# Mutating an antibody Fv against a bacterial peptide-methionine (R)-S-oxide reductase

The starting design is an antibody Fv that sits against a bacterial peptide-methionine (R)-S-oxide reductase, meeting mostly its loops. All structures and outcomes here come from computation, and none reflects a measured affinity.

Target sequence: MHNKISTGRRFFLKASAVSALALARPATPASAETSSTNGGDFQFEVTRTEEEWHERLSDEEYRILRKSGTEKPHSHPFATSTDKGTYACRGCDLDIYDSSWKVILDVGWVFFQHSHPNSVLTAIDGGPKGDGVDSKGRLSMIEAHCRRCGSHFGHILIVDGDLLHCINGTSLTFTPASA

Starting design: VH: QVQLQESGPGLVAPSQSLSITCTVSGFSMDDFDFNWVRQPPGKGLEWLGMIFTGGDTAYNSALKSRLSISKDNSKSQVFLKMNSLHTDDTARYYCARGIFLIMDYWGQGTTVTVSS VL: DIVLTQSPASLSASVGETVTITCRASGNGRYPIAWYQQKQGKSPQLLVYYNRQLADGVPSRFSGSGSGTQYSLKINSLQPDDFGSYYCQHLSTSTTFGGGTKLEIK

Predicted complex (target, then binder):
Amino acid sequence: MHNKISTGRRFFLKASAVSALALARPATPASAETSSTNGGDFQFEVTRTEEEWHERLSDEEYRILRKSGTEKPHSHPFATSTDKGTYACRGCDLDIYDSSWKVILDVGWVFFQHSHPNSVLTAIDGGPKGDGVDSKGRLSMIEAHCRRCGSHFGHILIVDGDLLHCINGTSLTFTPASA
Amino acid sequence: QVQLQESGPGLVAPSQSLSITCTVSGFSMDDFDFNWVRQPPGKGLEWLGMIFTGGDTAYNSALKSRLSISKDNSKSQVFLKMNSLHTDDTARYYCARGIFLIMDYWGQGTTVTVSS
Amino acid sequence: DIVLTQSPASLSASVGETVTITCRASGNGRYPIAWYQQKQGKSPQLLVYYNRQLADGVPSRFSGSGSGTQYSLKINSLQPDDFGSYYCQHLSTSTTFGGGTKLEIK
């Protein structure tokens, strides 16, 4: 009886897990940094030092994925692509979006209706806060980031009555569907 | 607190150039775009152009040949230059912070009068 | 370039009335829009972004709607502080403003 209790601190204590939690912090997303861990105990599965991220990512990719930047609209071909396949996190290769959920809008970013289960976490970006350090203070948006590595994707918005993920194409990679 | 403040020449003669500086504070310029918008007396808003975080620019196509927008992040400043002024360029000139193509904070504007 | 046609160009309404201002985009592109309010002698202020999202501090009696090329800003229970000019903007890298709507309170 006690063996299961003493070893089986339930599943939700994994968020306070031990050594992996201490290693898990992505160093950088400015807008969500105080809340990127969702209650303090959460650990991202993939963590890297800032230097390792810079080696892995181009400067623009780093600015977007790790610093919560936004790409210039119409700058990425994914915004208008109709190719069938899977979109994955550029930071860690987790599958995030399927092309079948994609919505093409002439706005210049990549829009999806859904994400894969357990692939996206969210934070509040903007709006009134007690900490006073909100560079997006007139806008209240739901920020979306990778569950596995914490890389920033974009925001979840209501457009024409639909809830859509409005995503930086730079945050994604694409694998075509097999013929 | 987010602030944008335009500073310009007030009165300028026709055919000369206009230079306006927008000084910003309370936020990092690295995360935002900047827009220039003007409003002639008694008329509507006219978008002039913008500068993106990376330094690329976009301009109102009707005015593009006369406009130049630049910035200096280390000085917290954004600049508008307009050449070959006409009396029709008399307006209040605003800088506005851009995010997701939205102008969420505006300066108070500075009035420029183009007159002999 | 996208042209935004606002209507009406001006209107007068009484306190407590509901008014609707429209904005129509030319062409076939789908652009989300923003709405701005400019009170007399003041800078424009953001009201609505991405068609229907209210900026922080904007009363819930303001609402945006629309899709495709037709957009509206609705003001319920008009207050004295609501008079001024209203502008729509299409959200693109070649953005422009509508011609404006001047709202006068009777």

Numbering runs sequentially along each chain. Heavy-chain CDR-H2 lies beside target Lys72 and Pro73, while CDR-H3 sets nonpolar side chains against target Trp109, Leu139, Met141 and His155. Light-chain CDR-L1 follows target Leu105 to Val107, and CDR-L2 reaches target Arg138, Leu157 and Asp160.

## Heavy-chain I99V

What does trimming one carbon from this CDR-H3 isoleucine do?

With I99V, predicted binding is essentially unchanged. Heavy-chain Ile99 touches target Lys136 and Leu139; valine keeps Leu139 and trades Lys136 for Met141, apparently an even exchange, although heavy-chain Asp56 also loses its salt bridge to target Lys72. The starting design remains the running best.

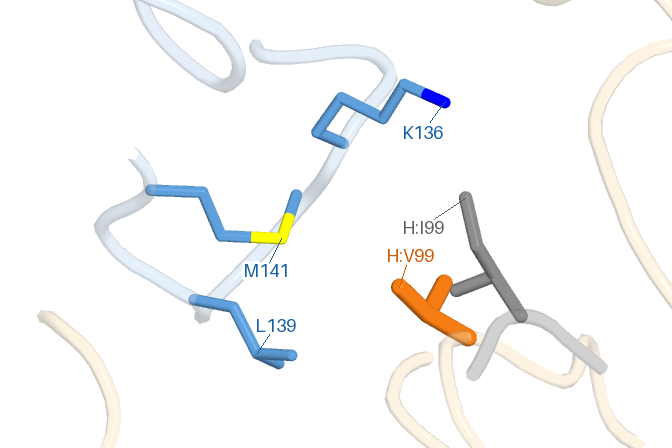
Heavy-chain I99V, with the old side chain gray, the new one orange, and target Lys136, Leu139 and Met141 blue. Each close-up shows one of several predicted models, with close polar atoms joined by dashes; the discussion ignores those that don't recur across predictions.

## Light-chain R30N

How does a short, neutral asparagine fare in place of this CDR-L1 arginine?

R30N has little predicted effect and is not kept. Light-chain Arg30 rests against target Leu105 and forms a salt bridge with target Asp160. Asparagine gives up both, but keeps the backbone hydrogen bond to target Asp106 and adds another to that residue, which may compensate.

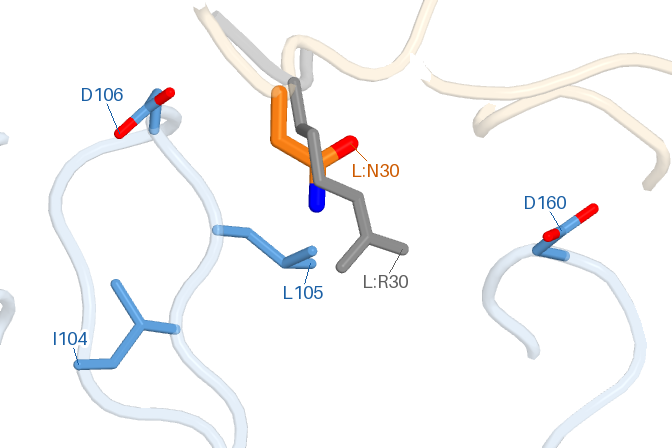
Light-chain R30N beside target Leu105, Asp106 and Asp160.

## Light-chain Y49A

What happens when this framework tyrosine loses its ring?

Y49A leaves predicted binding about the same, so tyrosine stays. Alanine still touches target Leu139 but cannot make tyrosine's hydrogen bond to the backbone of target Ser140. The pose shifts, shedding some contacts with target Arg138 and Leu139, while light-chain Gln53 and Asp56 now bond to that backbone. Neighbours seem to cover for the missing side chain.

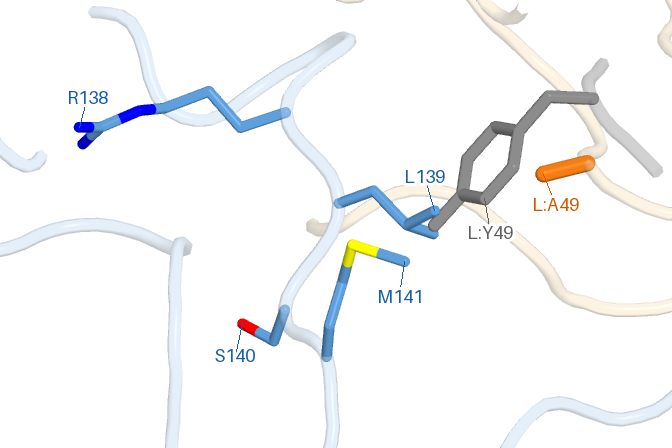
Light-chain Y49A with target Arg138, Leu139 and Ser140.

## Heavy-chain F52E

What follows from swapping a CDR-H2 phenylalanine for glutamate?

F52E brings a large predicted loss and is dropped. Heavy-chain Phe52 lies against target Lys72 and Pro73, whereas the variant cannot be placed reliably on the target. The ring probably supplies a nonpolar surface for the proline and the lysine's hydrocarbon stem, which a carboxylate cannot replace even with a positive charge nearby.

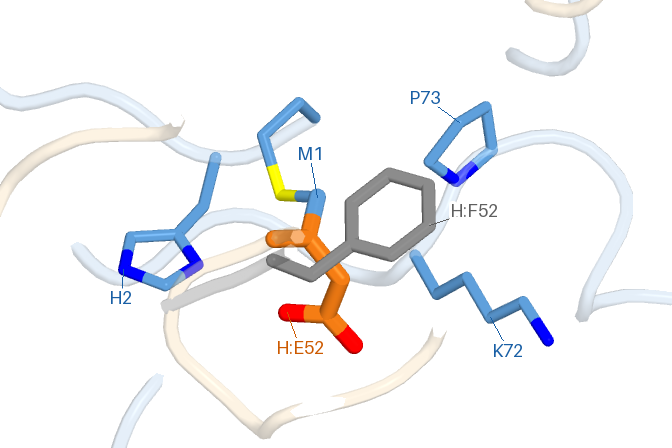
Heavy-chain F52E with target Lys72 and Pro73.

## Heavy-chain F100S

How does serine compare with phenylalanine in the middle of CDR-H3?

Predicted binding is far weaker with F100S, and the running best stands. Heavy-chain Phe100 nestles among target Thr70, Met141 and His155; with serine, no dependable binding arrangement emerges. A small polar side chain likely leaves the space between those residues unfilled.

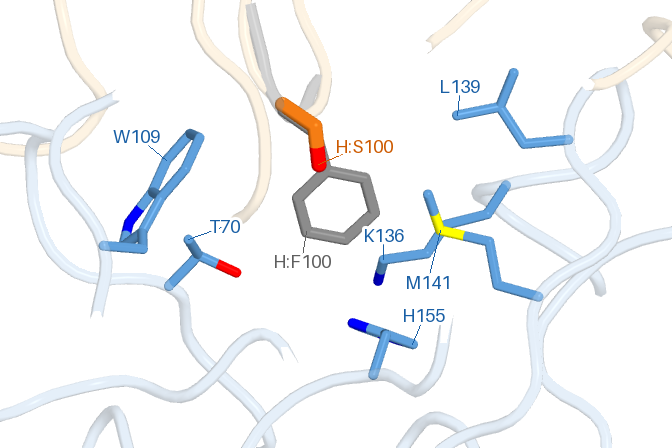
Heavy-chain F100S laid onto the earlier design's pose, with target Thr70, Met141 and His155.

## Light-chain A55Y

What does a bulky tyrosine do at this CDR-L2 alanine?

The predicted effect of A55Y is neutral, and it is not adopted. Light-chain Ala55 touches target Arg138, and tyrosine also reaches target Leu139. However, the pose moves, and heavy-chain Tyr105 and light-chain Leu46 release target Arg138, while heavy-chain Asp56 loses its salt bridge. These changes may cancel out.

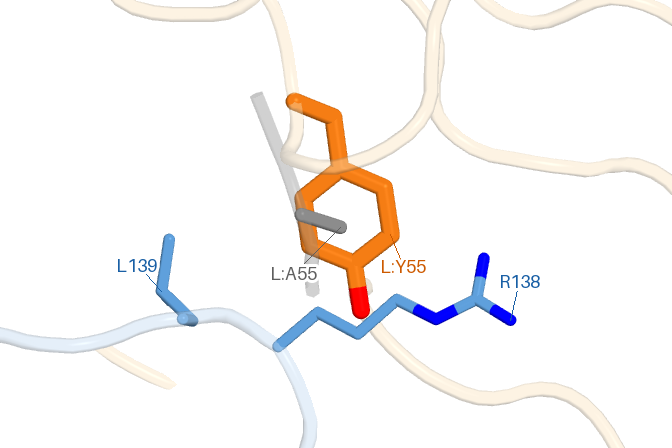
Light-chain A55Y next to target Arg138 and Leu139.

## Heavy-chain G54D

What comes of giving this CDR-H2 glycine an acidic side chain?

G54D is predicted to boost binding, and this variant becomes the running best. Heavy-chain Gly54 has no consistent contact with the target, but aspartate forms a salt bridge with target Lys72. The likely benefit is that a complementary charge arrives without sacrificing a contacting side chain, as F52E does.

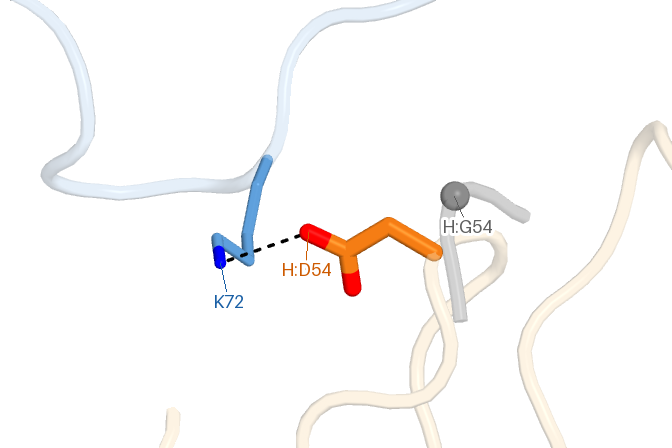
Heavy-chain G54D beside target Lys72.

## Light-chain R52N

With G54D in place, how does asparagine do at this CDR-L2 arginine?

R52N is predicted to diminish binding sharply and is discarded. Light-chain Arg52 leans on target Ile158, and the variant yields no trustworthy pose. Losing length or positive charge may matter, but that contact alone does not explain so large an effect.

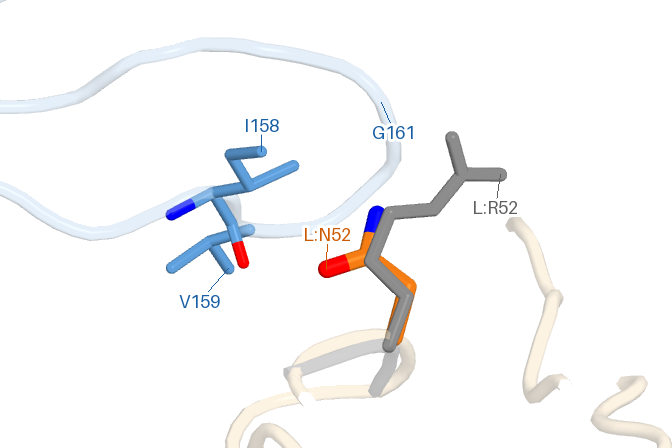
Light-chain R52N laid onto the earlier design's pose, with target Ile158, Val159 and Gly161.

## Light-chain P32V

What changes when a CDR-L1 proline becomes valine?

P32V gives a predicted gain and joins G54D in the running best. Light-chain Pro32 touches only target Val107, while valine reaches target Leu105, Val107 and Val159. Its branched side chain plausibly fits this hydrophobic patch more fully.

The pose also shifts, which may contribute. Light-chain Tyr50 gains a backbone hydrogen bond with target Asp160, and heavy-chain Phe100 exchanges target Leu139 for Trp109, though light-chain Leu46 and Asp56 lose hydrogen bonds to target Arg138.

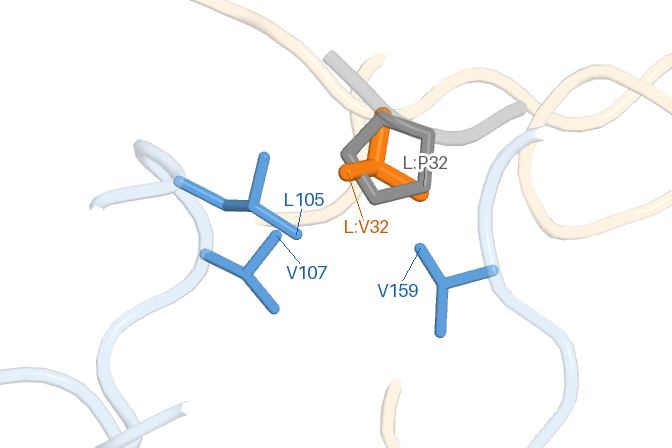
Light-chain P32V with target Leu105, Val107 and Val159.

## Light-chain T93K

How does lysine fare at this CDR-L3 threonine?

Predicted binding holds roughly level with T93K, so threonine is retained. Both side chains touch target Pro73, despite a shift in pose. The new charge finds no partner, which may be why it adds nothing.

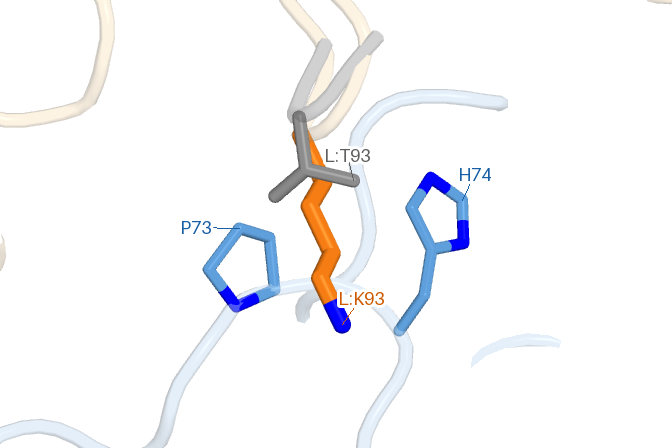
Light-chain T93K near target Pro73 and His74.

## Light-chain R30N alongside G54D and P32V

What does the earlier CDR-L1 mutation do in the present running best?

This time R30N reduces predicted binding, and arginine stays. Asparagine keeps the contact with target Leu105 and the backbone bond to target Asp106, but loses the salt bridge to target Asp160. As the pose shifts, light-chain Val32 also parts from target Val159.

The salt bridge disappears in both R30N variants, so it cannot alone explain the difference. More likely, this variant suffers because it disturbs the valine's fit and lacks the extra hydrogen bond seen before.

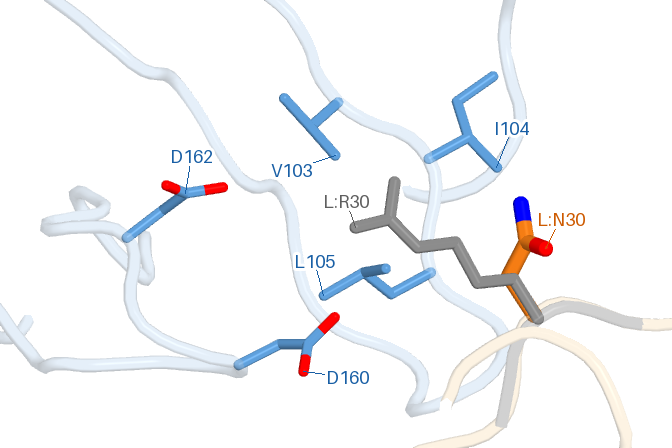
Light-chain R30N with target Leu105, Asp160 and Asp162.

## Light-chain R52K

What is the effect of exchanging one basic residue for another in CDR-L2?

R52K makes little difference to predicted binding and is not carried forward. In the running best, light-chain Arg52 now contacts target Asp160 and forms a salt bridge with it. Lysine, in a shifted pose, keeps the contact without the bridge, suggesting that a long, positive side chain nearby is enough.

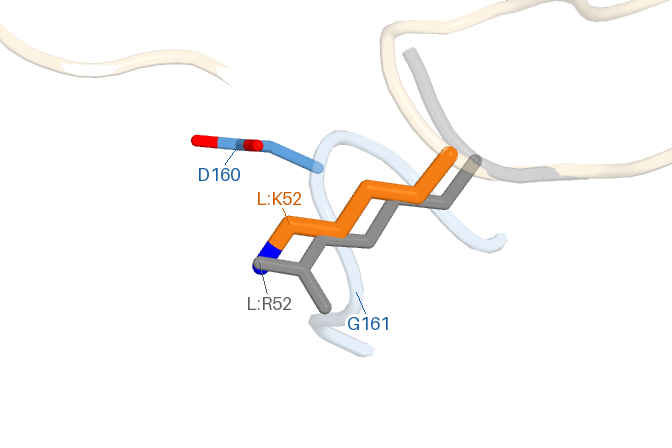
Light-chain R52K beside target Asp160 and Gly161.

## Light-chain A55L

How does leucine compare with alanine at this CDR-L2 position?

A55L yields neither a clear predicted gain nor a loss, so alanine remains. Light-chain Ala55 by now makes no lasting target contact, and leucine reaches target Arg138 and Leu139 as the pose adjusts. As with tyrosine, extra contact with this loop appears to bring little.

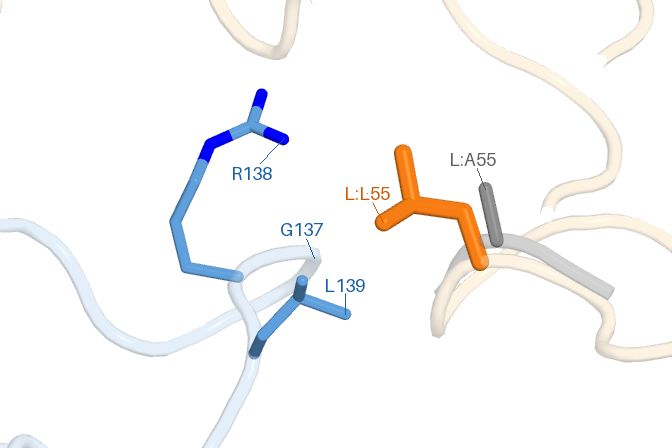
Light-chain A55L with target Gly137, Arg138 and Leu139.

## Heavy-chain D31K

What does reversing a charge in CDR-H1 do?

After D31K, predicted binding is about the same, and the mutation is left out. Heavy-chain Asp31 touches target Arg9 without forming a salt bridge; the pose shifts, and lysine finds no regular partner. The original contact therefore seems dispensable.

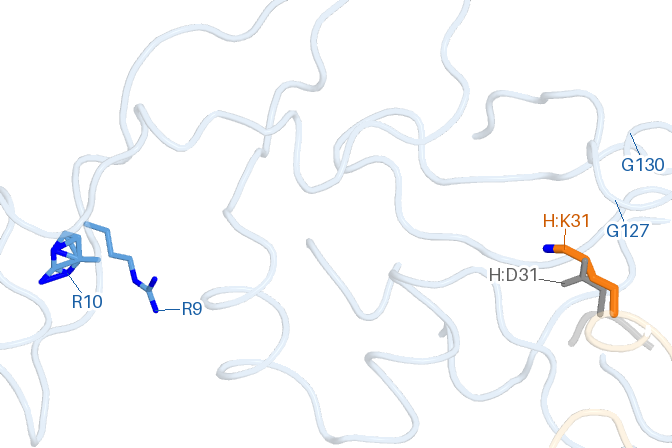
Heavy-chain D31K with target Arg9 and Arg10.

## Light-chain R52H

How does histidine perform in place of the CDR-L2 arginine?

The predicted effect of R52H is negative, and arginine is kept. Histidine touches target Ile158, Val159 and Asp160 and hydrogen-bonds to the last one's backbone, but makes no salt bridge. The shifted pose regains contacts with target Arg138 while separating light-chain Val32 from target Val159 and heavy-chain Phe52 from target Pro73. Light-chain Tyr50 also loses its backbone bond to target Asp160.

Since lysine is tolerated without the salt bridge, the likelier cause is that a shorter, mostly neutral side chain seats the binder less well.

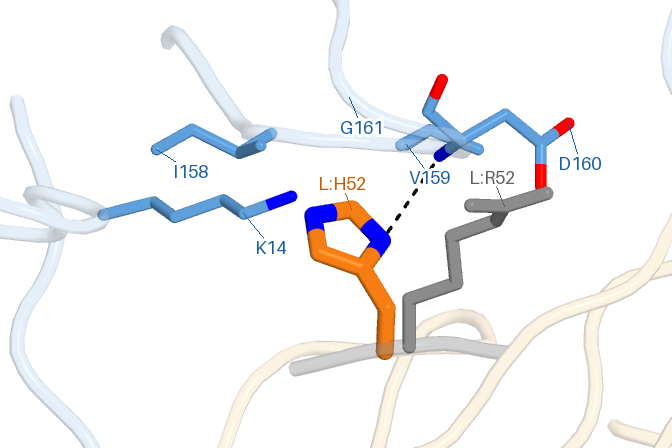
Light-chain R52H with target Ile158, Val159 and Asp160.

## The final design and what the target wants

The overall best combines heavy-chain G54D with light-chain P32V. Its predicted binding is much stronger than the starting design's, with moderate confidence in the modelled interface.

Final design: VH: QVQLQESGPGLVAPSQSLSITCTVSGFSMDDFDFNWVRQPPGKGLEWLGMIFTDGDTAYNSALKSRLSISKDNSKSQVFLKMNSLHTDDTARYYCARGIFLIMDYWGQGTTVTVSS VL: DIVLTQSPASLSASVGETVTITCRASGNGRYVIAWYQQKQGKSPQLLVYYNRQLADGVPSRFSGSGSGTQYSLKINSLQPDDFGSYYCQHLSTSTTFGGGTKLEIK

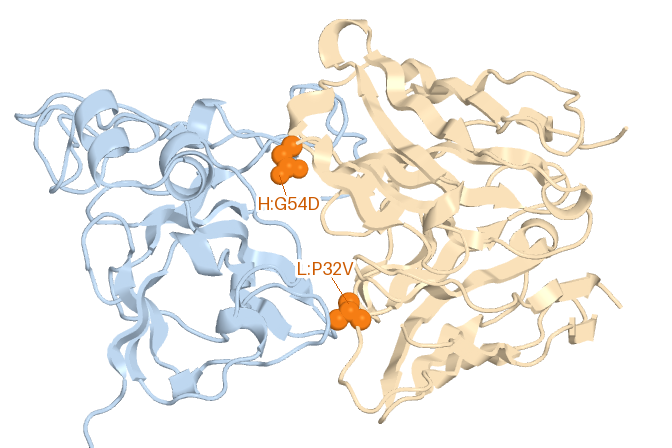
The whole final complex, with the target pale blue, the binder pale orange, and heavy-chain Asp54 and light-chain Val32 as orange spheres.

On the heavy chain, the predictions favor a large nonpolar ring at position 52, against target Lys72 and Pro73, and another at position 100, against target Trp109, Met141 and His155. They also favor an acid at position 54 to pair with target Lys72. On the light chain, they favor a branched hydrophobic residue at position 32 for target Leu105, Val107 and Val159, with long, positive side chains near target Asp160: arginine at position 30, at least once valine occupies 32, and arginine or lysine at 52.

The mutations tried at heavy-chain 31 and 99 and light-chain 49, 55 and 93 make little predicted difference, even when they add contacts. The predictions argue against replacing either interface phenylalanine with a small polar or acidic residue, shortening and neutralizing the basic side chains near target Asp160, or pulling light-chain Val32 away from target Val159.